# Nanobody mutations against a Prolixibacteraceae metal-sulfur cluster biosynthetic enzyme

Target, the metal-sulfur cluster biosynthetic enzyme: MYNPEMSAMWAYNGTRRITKPEKDQIKMRDINKIKEQISKVMHPAIDCSLVDLGMVQDIELYTDEVLILTFVFPFPNIPIADKLISSVENVVKSQGLEMQYIVRVMKAEEKKNFLKMEKAAWKGGTASCSC

Starting nanobody (both chains numbered sequentially, without an antibody scheme): DVQLQESGGGSVQAGGSLTLSCTASGLVEDIPLMGWYRQAPGKERELIATIALQGNTKYKDSVQGRFIITRDNTGDNTKSTVTLQMNRLKPEDTAVYYCNTYDRSTKTHTWGQGTRVTVSS

The predicted pose of the binder on its target:
């Protein structure tokens, strides 16, 4: 095993020195990049993203390790809540963050917009109860 | 503004238990997340547990299964109390423990003054 330490100059890895780069990158996380990834998460039954439906809002960094956001549902206790939460959490974890969240119910204006988009983009919409 | 009052802490032998408490005075809906940090001598402050308004919790791996964070909000929605039950304490848990809240309305953090926990072997 050969190691020409003088030529590697590991203490000079990059212009910013190795003692700072990883911390600085974590602290300087681009929240917009994270928001962009979350915006790609689609509703399972509506051909629309959760963000566009207004079901995910207020995406913020609580710390350099924890993201907090708000799930906004059209009514309390929606049957697919856990599925929606998990789909967003998987994306947040893929970015090296833990996810914390709160839940609220849509305001009247938000629900009106949601229902309009649901009607327009329903993937399997039929009037029959079974299909 | 959110105001914090911490209580609990003290000295215990390894394997013992302690409970820390933190009460945040402020509108509950504006406090989406509360958490506990700790700072051991000569180390950086670290986040060890968080609890959100609906009670969902996250733990750092080093305390998972030993520490339990809970949150109670008053019926008039003016106070939130977070409790950290620390079980099977180890000397490496010796630290100053800080309560933290995030006030969504002001986008600011509020920190407690710190509570000493000493675990002797």
């Amino acid at each position: 095993m050969y190691n020409p330490e003088m030529s590697a100059m590991w203490a000079y890895n990059g212009t910013r020195r190795i003692t700072k780069p990883e911390k600085d990158q974590i602290k300087m996380r681009d929240i917009n990049k994270i928001k962009e990834q979350i915006s790609k998460v689609m509703h399972p039954a509506i051909d629309c993203s959760l963000v566009d439906l207004g079901m995910v809002q207020d995406i913020e960094l609580y710390t350099d390790e924890v993201l907090i956001l708000t799930f906004v549902f059209p009514f309390p206790n929606i049957p697919i809540a856990d599925k929606l939460i998990s789909s967003v959490e998987n994306v947040v974890k893929s970015q090296g963050l833990e996810m914390q969240y709160i839940v609220r119910v849509m305001k009247a204006e938000e629900k009106k917009n949601f229902l309009k988009m649901e009607k327009a983009a329903w993937k399997g919409g039929t009037a029959s109860c079974s299909c | 503004d959110v105001q914090l009052q911490e209580s609990g802490g003290g000295s215990v032998q390894a394997g013992g238990s302690l409970t820390l408490s933190c009460t945040a005075s402020g509108l509950v809906e504006d406090i989406p997340l509360m958490g506990w940090y700790r700072q051991a001598p000569g180390k950086e402050r670290e986040l060890i547990a968080t609890i959100a308004l609906q009670g969902n919790t996250k733990y750092k791996d080093s305390v998972q299964g030993r520490f339990i964070i809970t949150r109670d909000n008053t019926g008039d929605n003016t106070k939130s109390t977070v409790t950290l039950q620390m079980n099977r304490l180890k000397p490496e848990d010796t630290a100053v423990y800080y309560c933290n809240t995030y006030d969504r309305s002001t986008k600011t953090h509020t920190w407690g003054q710190g509570t000493r926990v000493t675990v002797s072997s």

All structures and binding outcomes here come from computation, not from experimental measurement.

## Trial 1: G35W/N56T/T57Q/K107N

G35W/N56T/T57Q/K107N ranked far lower than the starting design, and no reliable pose emerged. In the parent sequence, N56 in CDR2 hydrogen-bonded to target Q100 and the Y101 backbone, while K107 in CDR3 formed a salt bridge with target E60. G35 (CDR1) and T57 (CDR2) only grazed the surface. Lost polar contacts or tryptophan's bulk could have been responsible, but no mutation was isolated.

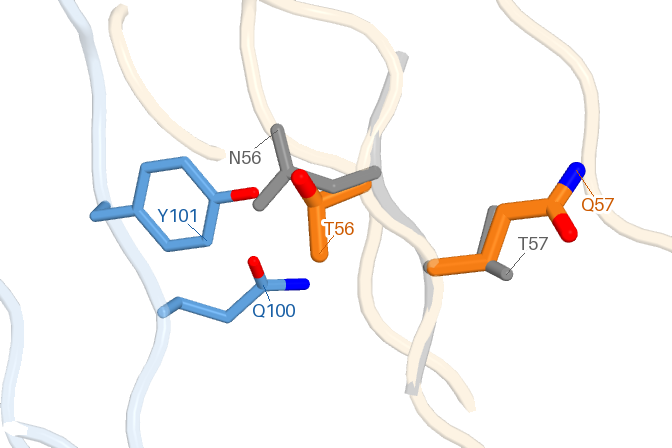
N56T and T57Q near target Q100 and Y101, with old side chains gray, new ones orange and target residues blue. Here and below, any dashes link polar atoms that lie close in one sampled model; the text follows the consensus of the predictions, so the two can differ.

## Trial 2: R104G

R104G was computed to be unfavorable. This CDR3 arginine had hydrogen-bonded to target T70, whereas glycine made no lasting contact. The pose shifted, and binder N56 lost its backbone hydrogen bond to target Q100. A polar side chain at 104 may help hold the nanobody in place.

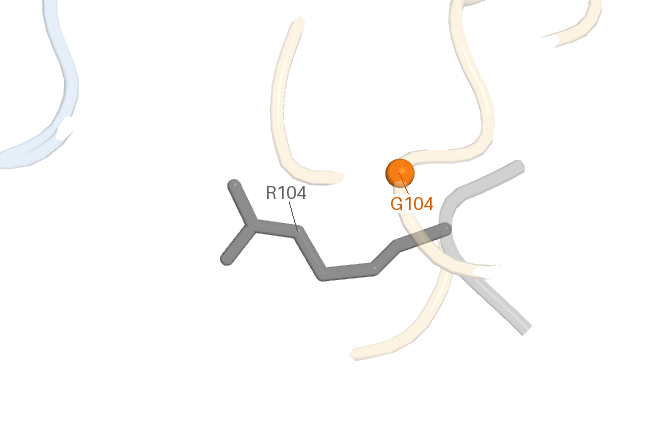
R104G, with no target residue near enough to draw.

## Trial 3: L33D

With L33D, the design ranked much lower and could not be placed reliably. The CDR1 leucine had rested against target Y62, I68 and Q100. Putting a negative charge on this largely nonpolar patch probably sacrificed packing and added a desolvation cost.

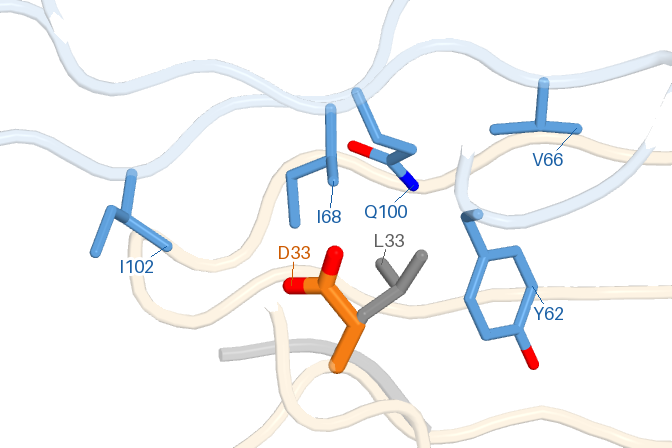
L33D overlaid on the parent pose, near target Y62, I68 and Q100.

## Trial 4: Y102H

Y102H left the ranking about level, and the parent sequence was kept. Histidine preserved this CDR3 position's packing against target Y62 but lost the tyrosine's contacts with target E60, including a hydrogen bond. In the shifted pose, binder G35 and N100 gained backbone hydrogen bonds to Y62, which may have compensated.

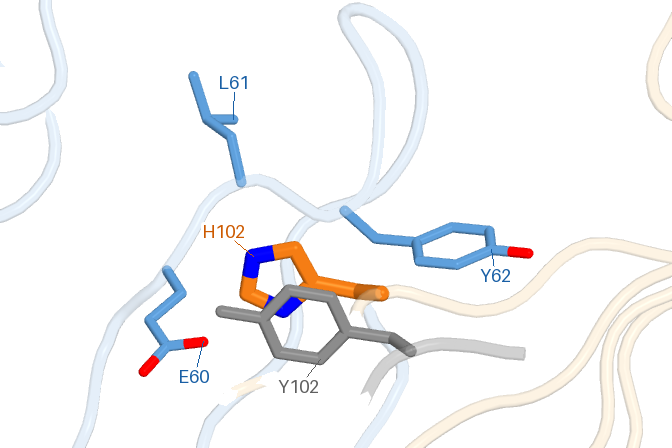
Y102H beside target E60, L61 and Y62.

## Trial 5: Q54V

Q54V ranked lower than the parent sequence. The CDR2 glutamine had lain against target I102 and V103 and hydrogen-bonded to the V103 backbone. Valine retained only the I102 contact, and the pose moved. Its side chain cannot hydrogen-bond, which plausibly mattered beside exposed target backbone.

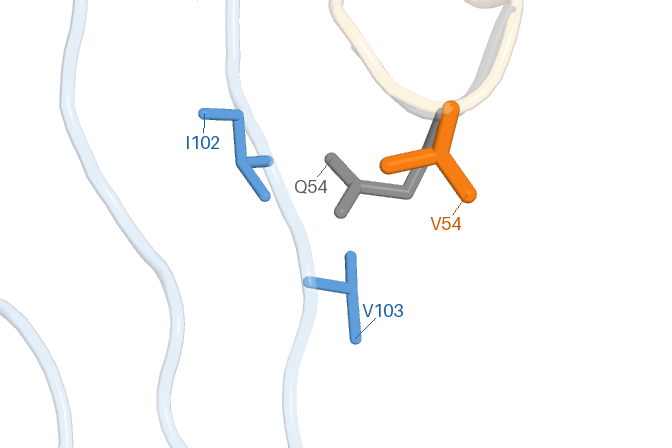
Q54V near target I102 and V103.

## Trial 6: R104N

R104N ranked higher and became the parent sequence. Asparagine kept the hydrogen bond to target T70, added one to the target D58 backbone and packed against I68. The compact amide seemed to fit this site better than the long arginine.

The pose also adjusted, bringing binder L47 against target T63 and binder T50 against Y62, while binder Y102 lost its hydrogen bond to target E60. Some of the gain may therefore have come from elsewhere in the interface.

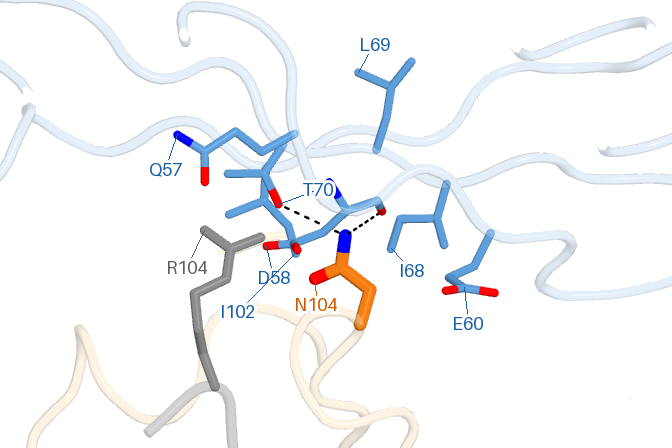
R104N among target D58, I68 and T70.

## Trial 7: K58F

K58F was computed to be favorable and was carried forward. In the current parent, this CDR2 lysine formed a salt bridge with target E98, hydrogen-bonded to the M99 backbone and touched Q100. Phenylalanine instead lay against target V66 and E98, and framework residue Y37 gained a hydrogen bond to target Y62. Exposed salt bridges often contribute little because water competes for both charges, so aromatic packing may have been worth more.

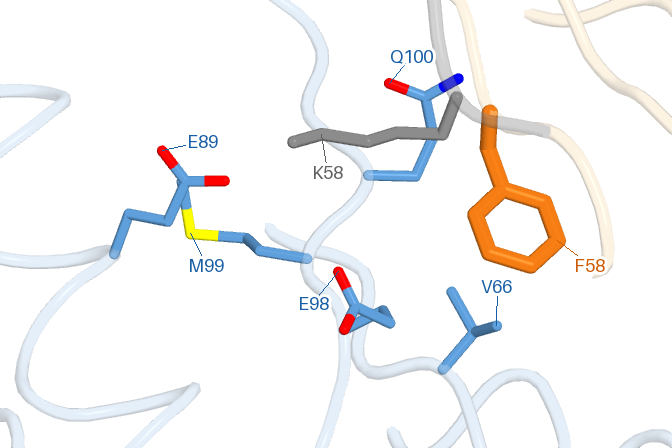
K58F with target V66, E98, M99 and Q100.

## Trial 8: L33P

The ranking fell far lower with L33P, which gave no dependable pose. Leucine had been packing against target Y62 and Q100. Proline is nonpolar but has less reach and restricts the backbone, here directly after binder P32. Together with L33D, this suggested that leucine's shape mattered as well as its hydrophobicity.

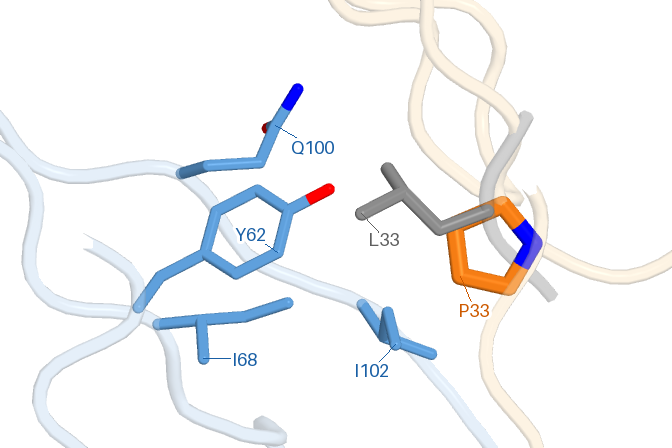
L33P overlaid on the parent pose, near target Y62, I68 and Q100.

## Trial 9: L33K/N56G/Y102M/N104L

L33K/N56G/Y102M/N104L was computed to be highly unfavorable, with no trustworthy pose. It put a charge at the leucine packing site and removed the binder ring resting on target Y62 and I68. It also removed the amides through which binder N56 bonded to target Q100 and Y101, and binder N104 to target D58 and T70. Any of these could have contributed.

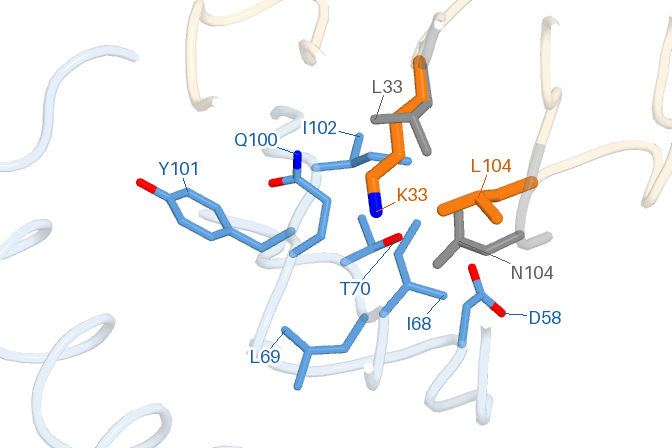
L33K and N104L overlaid on the parent pose, near target D58, I68, T70 and Q100.

## Trial 10: N56I

On its own, N56I ranked much lower. Isoleucine still packed against target Y101 and made a hydrogen bond to Q100 through its own backbone, but asparagine's side-chain bonds to Q100 and the Y101 backbone disappeared. This edge of the target strand apparently needed a polar partner.

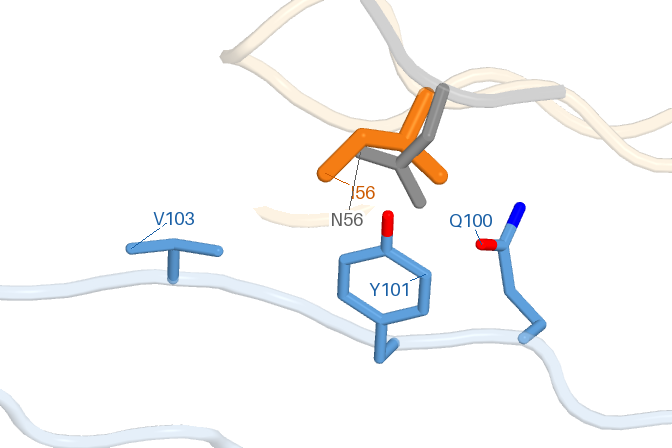
N56I beside target Q100, Y101 and V103.

## Trial 11: Q54N/N56R/K107R/T110R

Q54N/N56R/K107R/T110R ranked higher, and the whole set entered the parent sequence. Binder R56 formed a salt bridge with target E89, hydrogen-bonded to the M99 backbone, bonded to Q100 through its own backbone and packed along Q100 and Y101. Binder N54 gave up glutamine's packing on V103 and took over the Y101 backbone bond previously made by N56.

In CDR3, R107 preserved lysine's salt bridge with target E60, while position 110 made no persistent contact before or after. Arginine's reach and charge at 56 offered an attractive explanation, but that mutation was never tried alone.

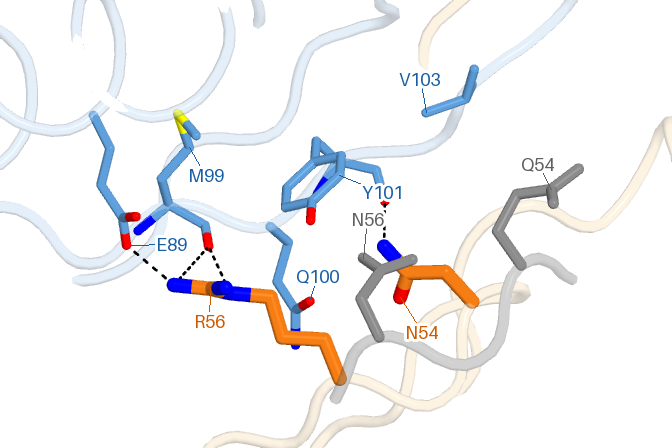
N56R and Q54N near target E89, M99, Q100 and Y101.

## Trial 12: T57G

The ranking was essentially unchanged by T57G, so threonine stayed. Both residues only brushed target Q100, although binder F58 lost a contact with target E65. The side chain at 57 appeared to contribute little.

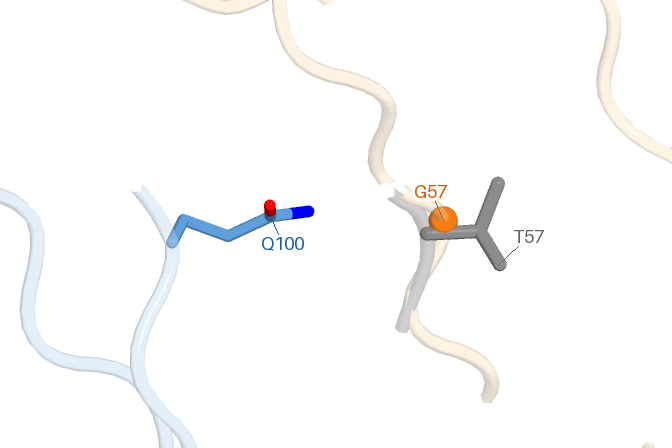
T57G next to target Q100.

## Trial 13: L53M/R56N/F58R/S105T

L53M/R56N/F58R/S105T ranked far lower. Binder R58 formed salt bridges with target E89 and E98 and took over the M99 backbone bond from position 56, but phenylalanine's packing on target E65 and V66 was gone. M53 in CDR2 gained packing on target I102, and T105 in CDR3 lost serine's faint contact with target D58.

The pose shifted, and binder N54 lost its bond to target Y101. Whichever mutation was responsible, the new salt bridges did not make up for it.

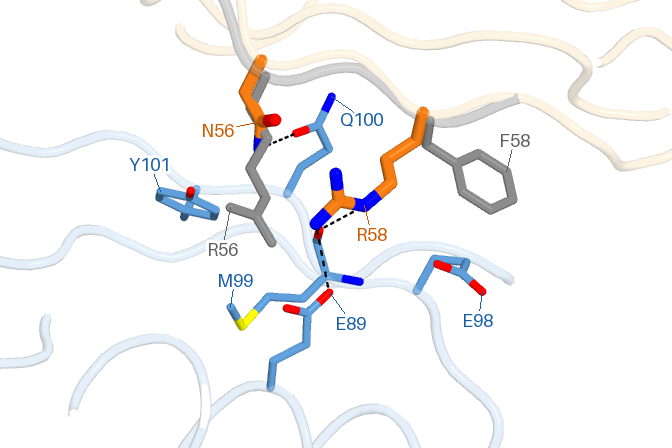
F58R and R56N near target E89, E98, M99 and Q100.

## Trial 14: L33F/G35H/R56G/R107G

L33F/G35H/R56G/R107G was computed to be strongly unfavorable. The nanobody adopted a different pose, with F33 against target D58, E60, I68, L69 and I102, and H35 hydrogen-bonded to E60 and touching Y62. The glycines removed the salt bridges to target E89 and E60. Those losses, the bulkier CDR1 or both may have displaced the nanobody.

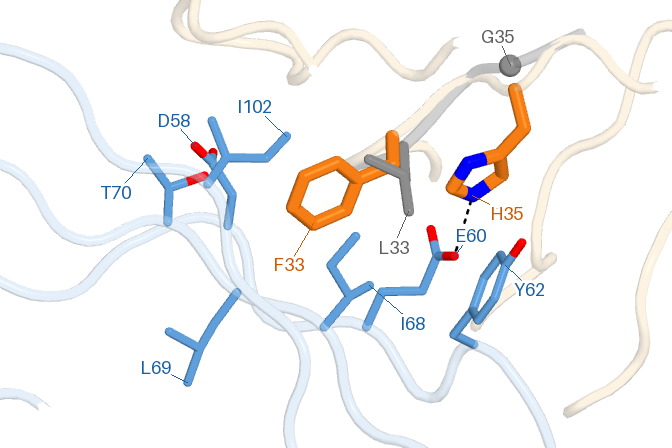
L33F and G35H with target E60, Y62, I68 and I102.

## Trial 15: F58K

Restoring lysine with F58K ranked much lower and left no convincing pose. The mutation removed the ring that lay against target E65, V66 and E98. Lysine had been tolerated in earlier parents, so context probably mattered: with binder R56 now engaging E89 and M99, another positive charge may have crowded the site.

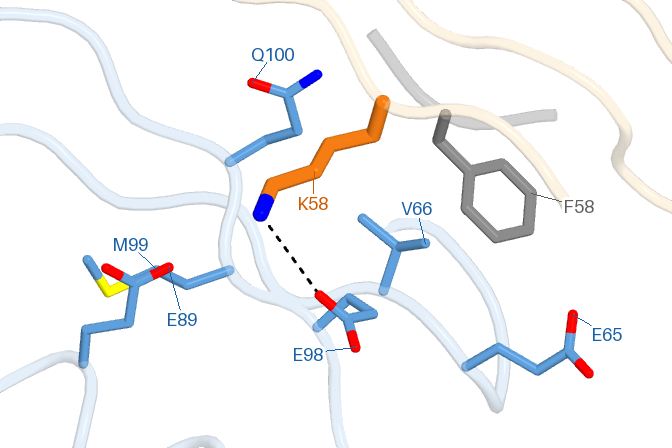
F58K near target E65, V66, E89 and E98.

## Trial 16: N104V

N104V also ranked far lower. Asparagine had hydrogen-bonded to target T70 and the D58 backbone while packing against D58, E60 and I68. Valine held no stable contact, and the pose shifted. Like glycine, it lacked a polar side chain, supporting the inference that this position needed hydrogen bonding.

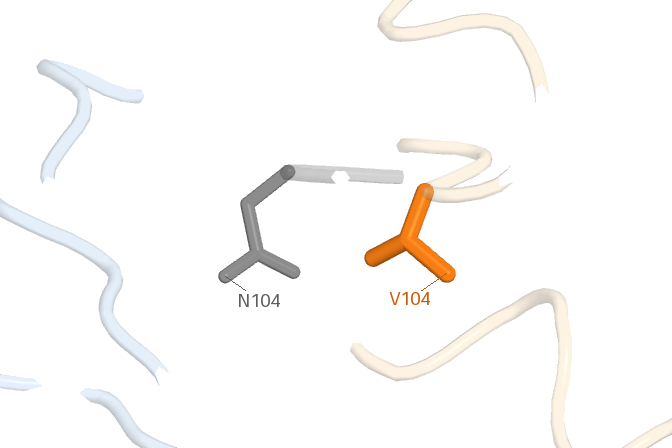
N104V, shown without target residues because none lay close enough.

## The final design

The best design came from trial 11 and carried Q54N/N56R/K58F/R104N/K107R/T110R. It ranked far higher than the start, and its interface was predicted with confidence.

Final sequence: DVQLQESGGGSVQAGGSLTLSCTASGLVEDIPLMGWYRQAPGKERELIATIALNGRTFYKDSVQGRFIITRDNTGDNTKSTVTLQMNRLKPEDTAVYYCNTYDNSTRTHRWGQGTRVTVSS

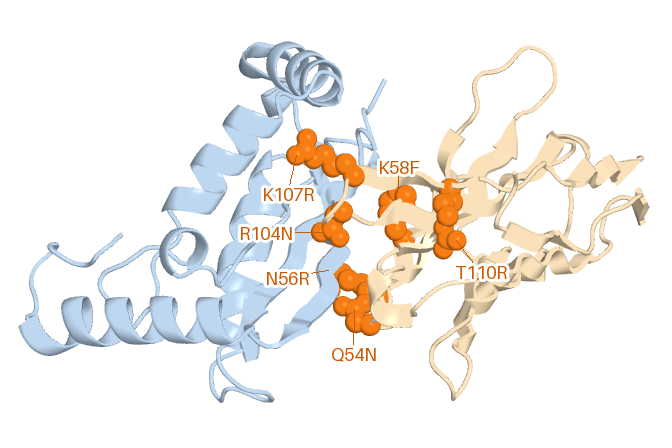
The final complex, with the target pale blue, the binder pale orange and side chains that differ from the start as orange spheres.

## What this target wants from a binder

The predictions favored nonpolar and aromatic packing around target Y62 and I68. Binder L33 was sensitive to replacement, and Y37, L47, T50, Y102 and H109 also covered Y62. Histidine was tolerated at binder position 102 in an early parent.

Along target M99 to Y101, the favored CDR2 offered hydrogen-bonding side chains at 54 and 56, with R56 also reaching target E89. The asparagine and arginine arrived in the same set of mutations, so their separate value remained uncertain. At binder position 58, phenylalanine against target V66 and E98 was preferred to lysine.

In CDR3, the predictions favored asparagine at 104, bonding to target D58 and T70. Every parent also kept a positive residue at 107 opposite target E60, though that was never tested alone.

The computed results argued against aspartate or proline at binder position 33, valine at 54, isoleucine at 56, glycine or valine at 104, and lysine at 58 alongside R56.